The starting design was a helical minibinder of 76 residues, set against a GGDEF domain-containing protein from Dactylosporangium sucinum.

Target: MLHRDGTLDAARLLLFDVDHFKTVNDAFGHQRGDVLLRQLAERIQELIRSDDLLCRYGGDEFVLLLPHTGPEEALRLAIRLADEVRAREFPGTPPLHLSISLGVASSPADGADAEALVAAADRRNYLAKRRGRGQAVGDTSRRPPRTGRRGCGSATASSPSRRSS

Starting design: MLPFFTREIDELQAEIAIEYLATLFHPENRPEYKKKLAKRLRPFVDDPEFQEMLEYLRSRSSLRDFIDEVVEELRR

Computed backbone of the complex, before any changes:
């Protein structure tokens, strides 16, 4: 069913931050931390669509709006972002490796206003950190088993897993 | 490329974008969200960085109408 503007209702929100960013600032100074955040934003921008909107939400936190992306595709993108950030070092003296943890939320399933959407994404970002960081957590309503995404090493379902960490 | 602003302006940018996202699913709430945003944003209207941030958001075709409506609310 289309919205009254003729597009599918597929908007999603990702909330993420840089793992251990305070440690980076403490070790290399806030100027280097600011450079890293700009470099991170550039790398993320290379991986998203022109209609997607990346915003800085706080010090090292970002939100990414995906207005034309379904929930499974949004989670897949979030996982890809975590992998791509980890895959290449960030240039500098010295070069640094970073990871990000992401939470995925959807309107209206996770709420109808900004506070509810952010709260859901923030809760899932927190879960990503508790599960070992460097990963994404979302809600896949059709496939409840999360064996590949938990990282605990217990597999109880036959579903293939590409993201075990 | 995402421009970086002061932390406070960056946070306002994210708030605007998230409220816009919510209006896509519940367009009946759009007038309430615009008025809520206008009250939140009114202290910043004379800040040149805030104006630059609004122009960035307005440059996104999906947000242009929403931003124009919020700006109109700010003029009241």
């Amino acid at each position: 069913m289309l919205h009254r503007d003729g597009t599918l209702d597929a908007a999603r929100l990702l909330l993420f931050d840089v793992d251990h960013f305070k440690t980076v600032n403490d070790a290399f100074g806030h100027q280097r931390g600011d450079v890293l955040l700009r470099q991170l934003a550039e790398r993320i921008q290379e991986l998203i669509r022109s209609d997607d909107l990346l915003c800085r939400y706080g010090g090292d936190e970002f939100v990414l709006l995906l207005p034309h992306t379904g929930p499974e595709e949004a989670l897949r993108l979030a996982i890809r972002l975590a992998d791509e950030v980890r895959a290449r070092e960030f240039p500098g003296t010295p070069p640094l490796h970073l990871s990000i943890s992401l939470g995925v939320a959807s309107s209206p399933a996770d709420g109808a206003d900004a506070e509810a959407l952010v709260a859901a994404a923030d809760r899932r970002n927190y879960l990503a950190k508790r599960r070992g960081r460097g990963q994404a957590v979302g809600d896949t309503s059709r496939r409840p088993p999360r064996t590949g995404r938990r990282g605990c090493g217990s597999a109880t379902a036959s579903s293939p897993s590409r993201r075990s960490s | 490329m995402l421009p970086f602003f002061t932390r406070e302006i960056d946070e306002l940018q994210a708030e605007i974008a998230i409220e816009y996202l919510a209006t896509l699913f519940h367009p009946e709430n759009r007038p309430e969200y615009k008025k809520k945003l206008a009250k939140r944003l009114r202290p910043f209207v004379d800040d040149p960085e805030f104006q630059e941030m609004l122009e960035y958001l307005r440059s996104r075709s999906s947000l242009r109408d929403f931003i124009d409506e919020v700006v109109e609310e700010l003029r009241r």

The binder's first helix lay across the target's strands and loops, running from D10, which formed a salt bridge with target R56, to F25 on target S107. Ahead of it, binder L2 and F4 covered a largely hydrophobic patch around target F62, while binder L57 and L63 met target L53. All structures here were computed, and every effect on binding is a prediction drawn from them rather than a measurement.

## A14W+L21W

Binder A14 rested on target Y57, and L21 on target L65. Placing tryptophan at both was expected to hurt, and the starting design remained the parent sequence. The mutant could not be placed on the target with confidence. There was probably too little room for at least one of the large rings.

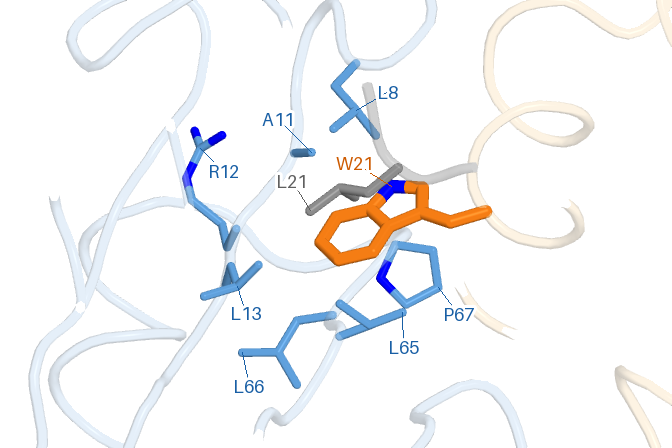
L21W near target L13, L65 and P67, with the old side chain gray, the new one orange and target residues blue, as in every close-up. Throughout, dashed lines are the polar contacts of just the one model drawn; the description keeps to bonds found in a majority of the models.

## M1Y+A22Y

Binder M1 lay against target E42, while A22 only grazed target A114. By the model, this mutant was about as likely to bind as its parent, and it was not kept. Y22 reached target A112 and D113 and hydrogen bonded to the A112 backbone, but Y1 largely let go of target E42. A gain and a loss may have cancelled.

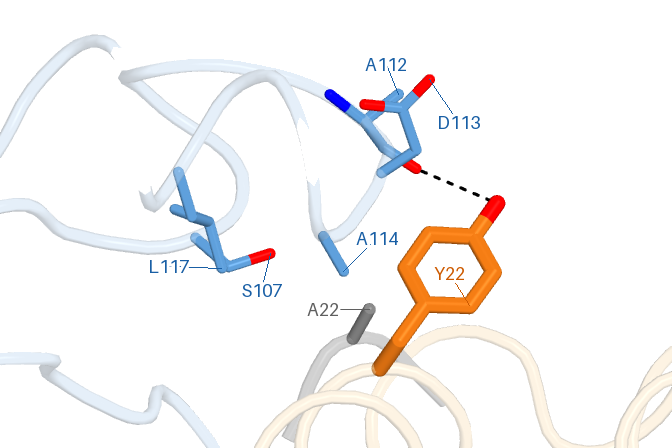
A22Y beside target A112, D113 and A114.

## F25Y+H26W

Binder F25 contacted target S107, and H26 brushed target A112. No real difference in binding was expected from the pair, so the parent sequence stood. Y25 added target L8, and W26 lay against target A112 with a hydrogen bond to its backbone. This edge of the site seemed to accommodate larger rings without rewarding them.

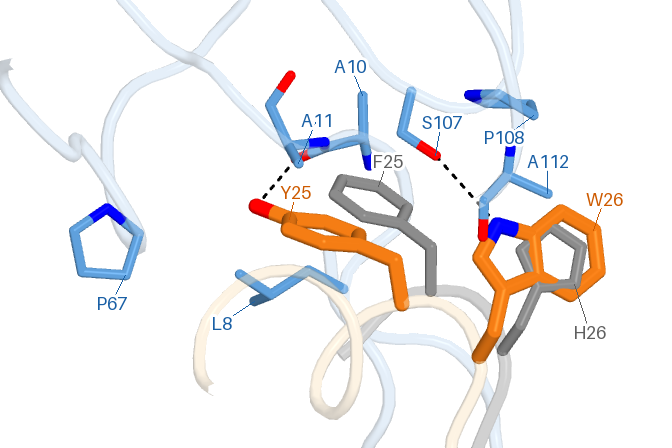
F25Y+H26W with target L8, S107 and A112.

## D10Q+I18Y

Binder D10 paired with target R56, and I18 sat against target Y57 and V118. The model made this mutant far less likely to bind, and it was dropped. No reliable bound arrangement emerged. Glutamine gave up the charge pairing and tyrosine may have crowded the helix's contact face, but their effects could not be separated.

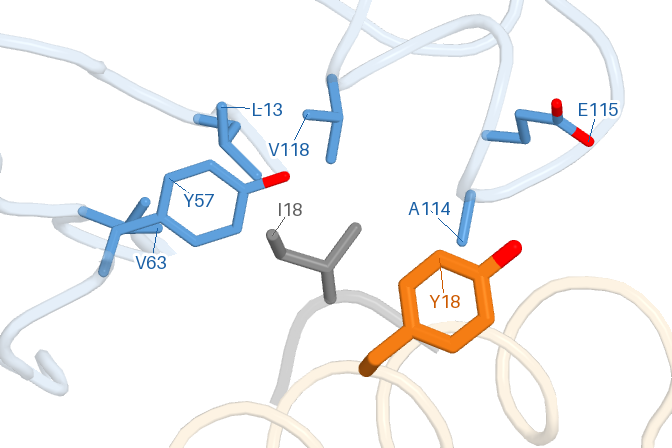
I18Y among target L13, Y57 and V118.

## R7E+L24R

Binder R7 skimmed target G59, and L24 had no lasting contact with the target. These changes were expected to help, and the mutant became the parent sequence. E7 stayed at the fringe, whereas R24 hydrogen bonded to the backbone of target P67. Binder A22 also settled on target A114, and R60 and S61 engaged target D51, though the D10 salt bridge disappeared. Arginine's reach toward a backbone carbonyl could explain the gain, as could removing a positive charge near target R56.

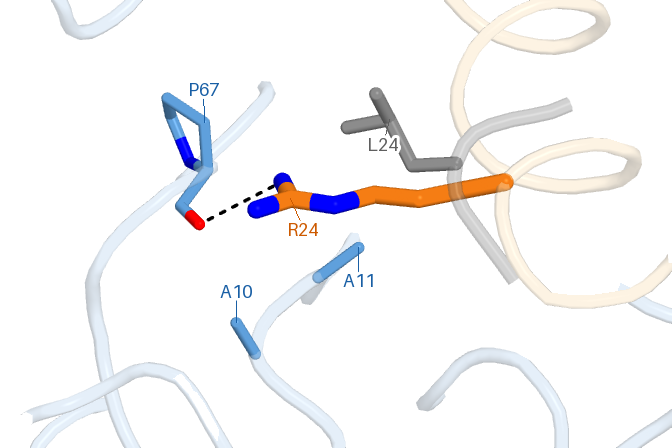
L24R near target A10, A11 and P67.

## D10Y

In the new parent, binder D10 still leaned on target R56. Tyrosine here was expected to hurt badly and was rejected. Y10 kept touching the arginine, but binder F4 lost target A41, R56 and F62. The bulky ring probably disturbed the seating of that neighboring phenylalanine.

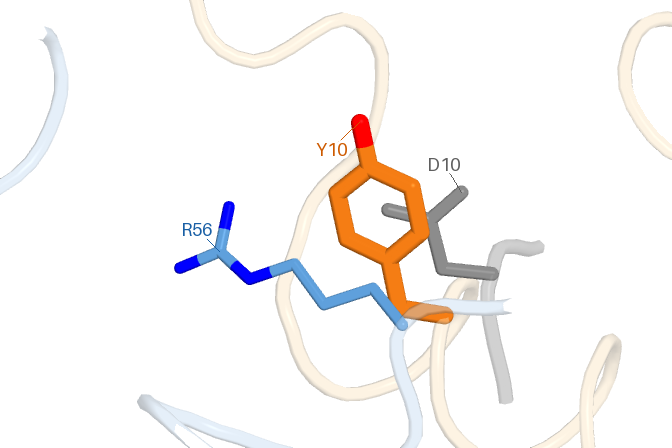
D10Y against target R56.

## D10Q+E11L

Binder D10 touched target R56, and E11 hovered near target R56, Y57 and G58. Predicted binding was essentially unchanged, and neither change was retained. Q10 stayed on the arginine and L11 met target Y57, while binder F4 slipped from target L37 and F62. Glutamine's tolerance here cast suspicion on I18Y in the earlier pair, although the parent and the accompanying change both differed.

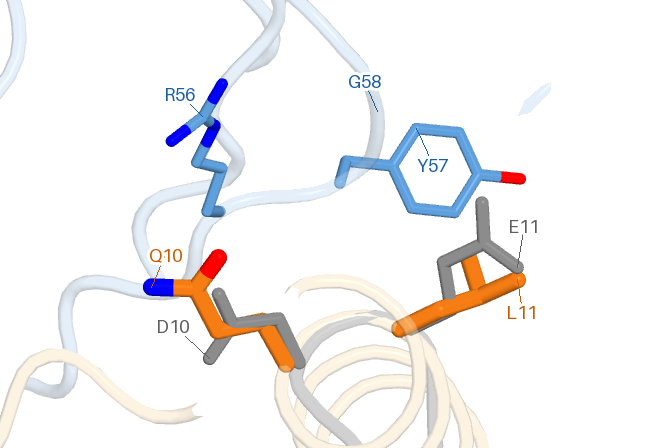
D10Q+E11L alongside target R56, Y57 and G58.

## A22L

Binder A22 sat on target D113 and A114. With leucine there, the design was more likely to bind, by the model, and it took over as the parent sequence. L22 touched the same two residues, but contacts shifted along the helix. The D10 salt bridge returned, binder I18 traded target Y57 and V118 for L65, and binder L21 traded target L13 for P67. The longer hydrophobic side chain probably filled spare room and adjusted how the helix lay.

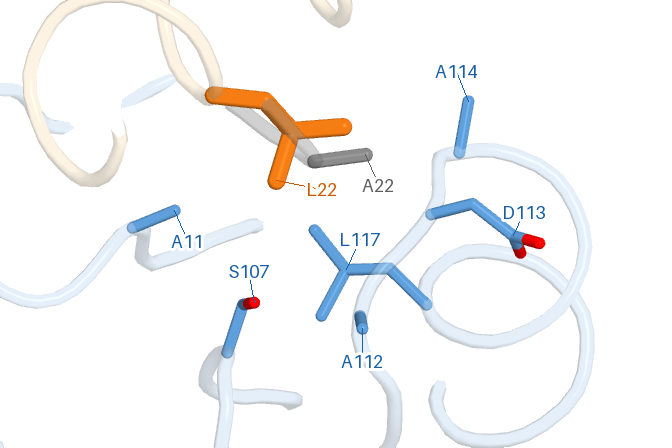
A22L beside target A112, D113 and A114.

## L22A+Q51K

Binder L22 covered target D113 and A114, while Q51, in the third helix, made no regular contact. The pair was expected to hurt and was set aside. K51 likewise stayed clear of the target. With alanine restored, the shifts at binder I18 and L21 reversed and the salt bridge vanished again, which pointed to the loss of leucine as the likelier cause.

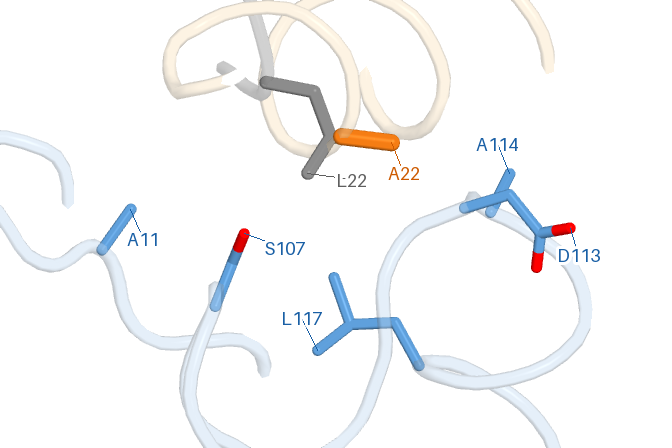
L22A near target D113 and A114.

## E19H

Binder E19 made only glancing contact with target A114. The model judged the histidine mutant more likely to bind, and it became the parent sequence. H19 was equally peripheral, so contacts did not explain the gain. Removing a negative charge near target D113 and E115 was one possibility.

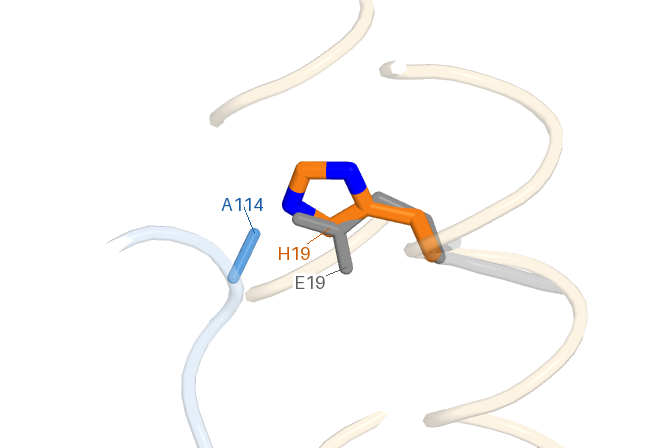
E19H near target A114.

## L22V

Binder L22 now spanned target A112, D113 and A114. Shortening it to valine was expected to hurt, so leucine stayed. V22 no longer reached target A112, and binder Y33 lost its hydrogen bond to that residue's backbone, despite some new contacts nearby. Like alanine, valine seemed too short to fill this space.

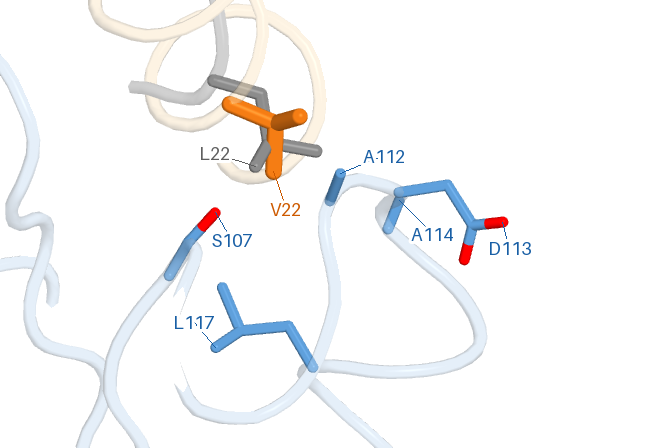
L22V with target A112, D113 and A114.

## F25D

The ring of binder F25 lay over target A10, A11 and P67. Aspartate left the design less likely to bind, by the model, and was not adopted. D25 kept target A10 and hydrogen bonded to target S107, but gave up the other two contacts. A polar bond apparently could not replace the broad nonpolar cover that phenylalanine or tyrosine offered.

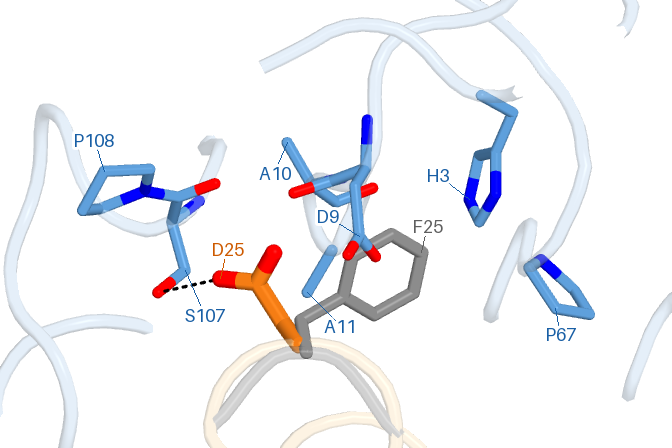
F25D among target A10, A11, P67 and S107.

## F4Y+E7Y

Binder F4 nestled among target L37, R38, A41, R56 and F62, and E7 touched target G58. The two tyrosines were expected to hurt severely, and the parent sequence was retained. Y4 hydrogen bonded to the backbone of target R38 but lost L37, A41 and F62, while Y7 lay on target G58 and G59. The added hydroxyl may have suited the hydrophobic pocket poorly, though Y7 could have shared the blame.

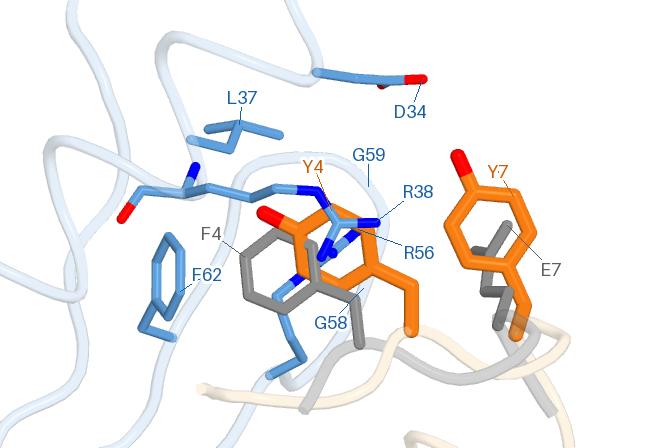
F4Y+E7Y with target L37, R38, G58, G59 and F62.

## E11R+Y20W

Binder E11 sat just at the edge of target R56 and Y57, and Y20 had no persistent partner. Together the changes were expected to help, and both entered the parent sequence. R11 lay along target Y57 and hydrogen bonded to its backbone, while W20 reached target P67. Arginine can both cover a surface and donate hydrogen bonds, and tryptophan stacks well on proline, so either or both may have contributed.

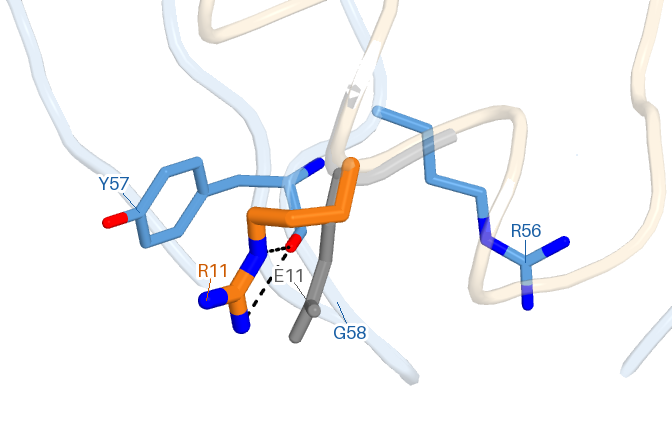
E11R beside target R56, Y57 and G58.

## L2A+F4E

Binder L2 rested on target L54 and F62, next to F4 in its pocket. This mutant was less likely to bind, by the model, and was discarded. A2 scarcely reached target L54. E4 formed a salt bridge with target R38 but abandoned the rest of the pocket, and the D10 salt bridge broke. The new charge pair probably did not repay the hydrophobic contact lost at the two positions.

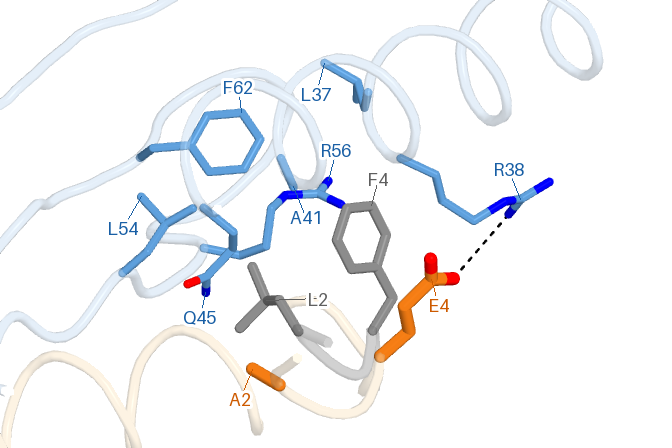
L2A+F4E near target R38, L54 and F62.

## E7D

Binder E7 lay against target G58. The shorter acid was expected neither to help nor to hurt, and glutamate stayed. D7 added a salt bridge with target R56 and a hydrogen bond to the target G59 backbone, while binder F25 lost target L8. The new polar bonds may only have offset the cost of shedding water.

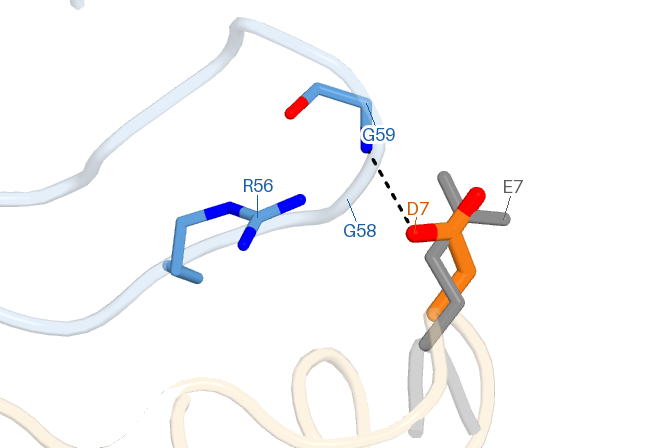
E7D with target R56, G58 and G59.

## What the target favored

The best design carried R7E+E11R+E19H+Y20W+A22L+L24R. By the model, it was far more likely to bind than the starting design, and its interface was predicted with confidence.

Final design: MLPFFTEEIDRLQAEIAIHWLLTRFHPENRPEYKKKLAKRLRPFVDDPEFQEMLEYLRSRSSLRDFIDEVVEELRR

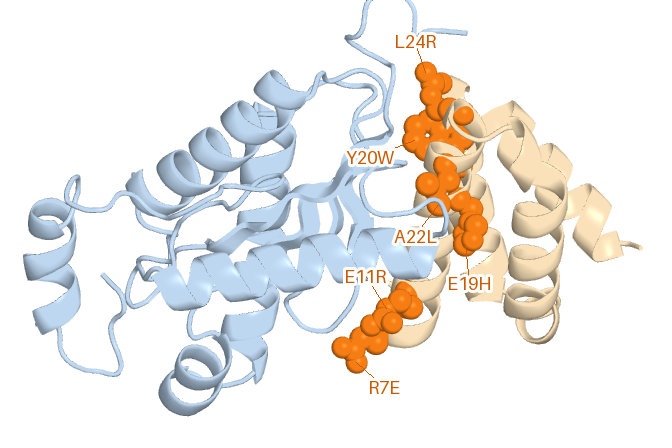
The final complex, with the target pale blue, the binder pale orange and the side chains that differ from the start as orange spheres.

The predictions favored hydrophobic anchors at both ends of the first helix: binder L2 and F4 on the patch around target F62, and an aromatic ring at binder position 25 over target A10 and A11. Between them, binder A14, I18 and L21 formed the contact face, and leucine suited position 22 better than alanine or valine. Binder R60 and L63 gave support at target L53.

Along the flanks, the preferred designs had acids at binder positions 7 and 10 near target R56, and histidine rather than glutamate at 19. They also had arginines at 11 and 24, reaching target Y57 and the P67–H68 loop, and tryptophan at 20 on target P67, although these three were tested only in pairs.

The predictions argued against tyrosine at binder position 10 and aspartate at 25. On the evidence of paired changes, they also discouraged large rings at 14, 18 and 21 and polar groups at 4. An extra hydrogen bond or salt bridge did not improve predicted binding when it came at the cost of a hydrophobic anchor.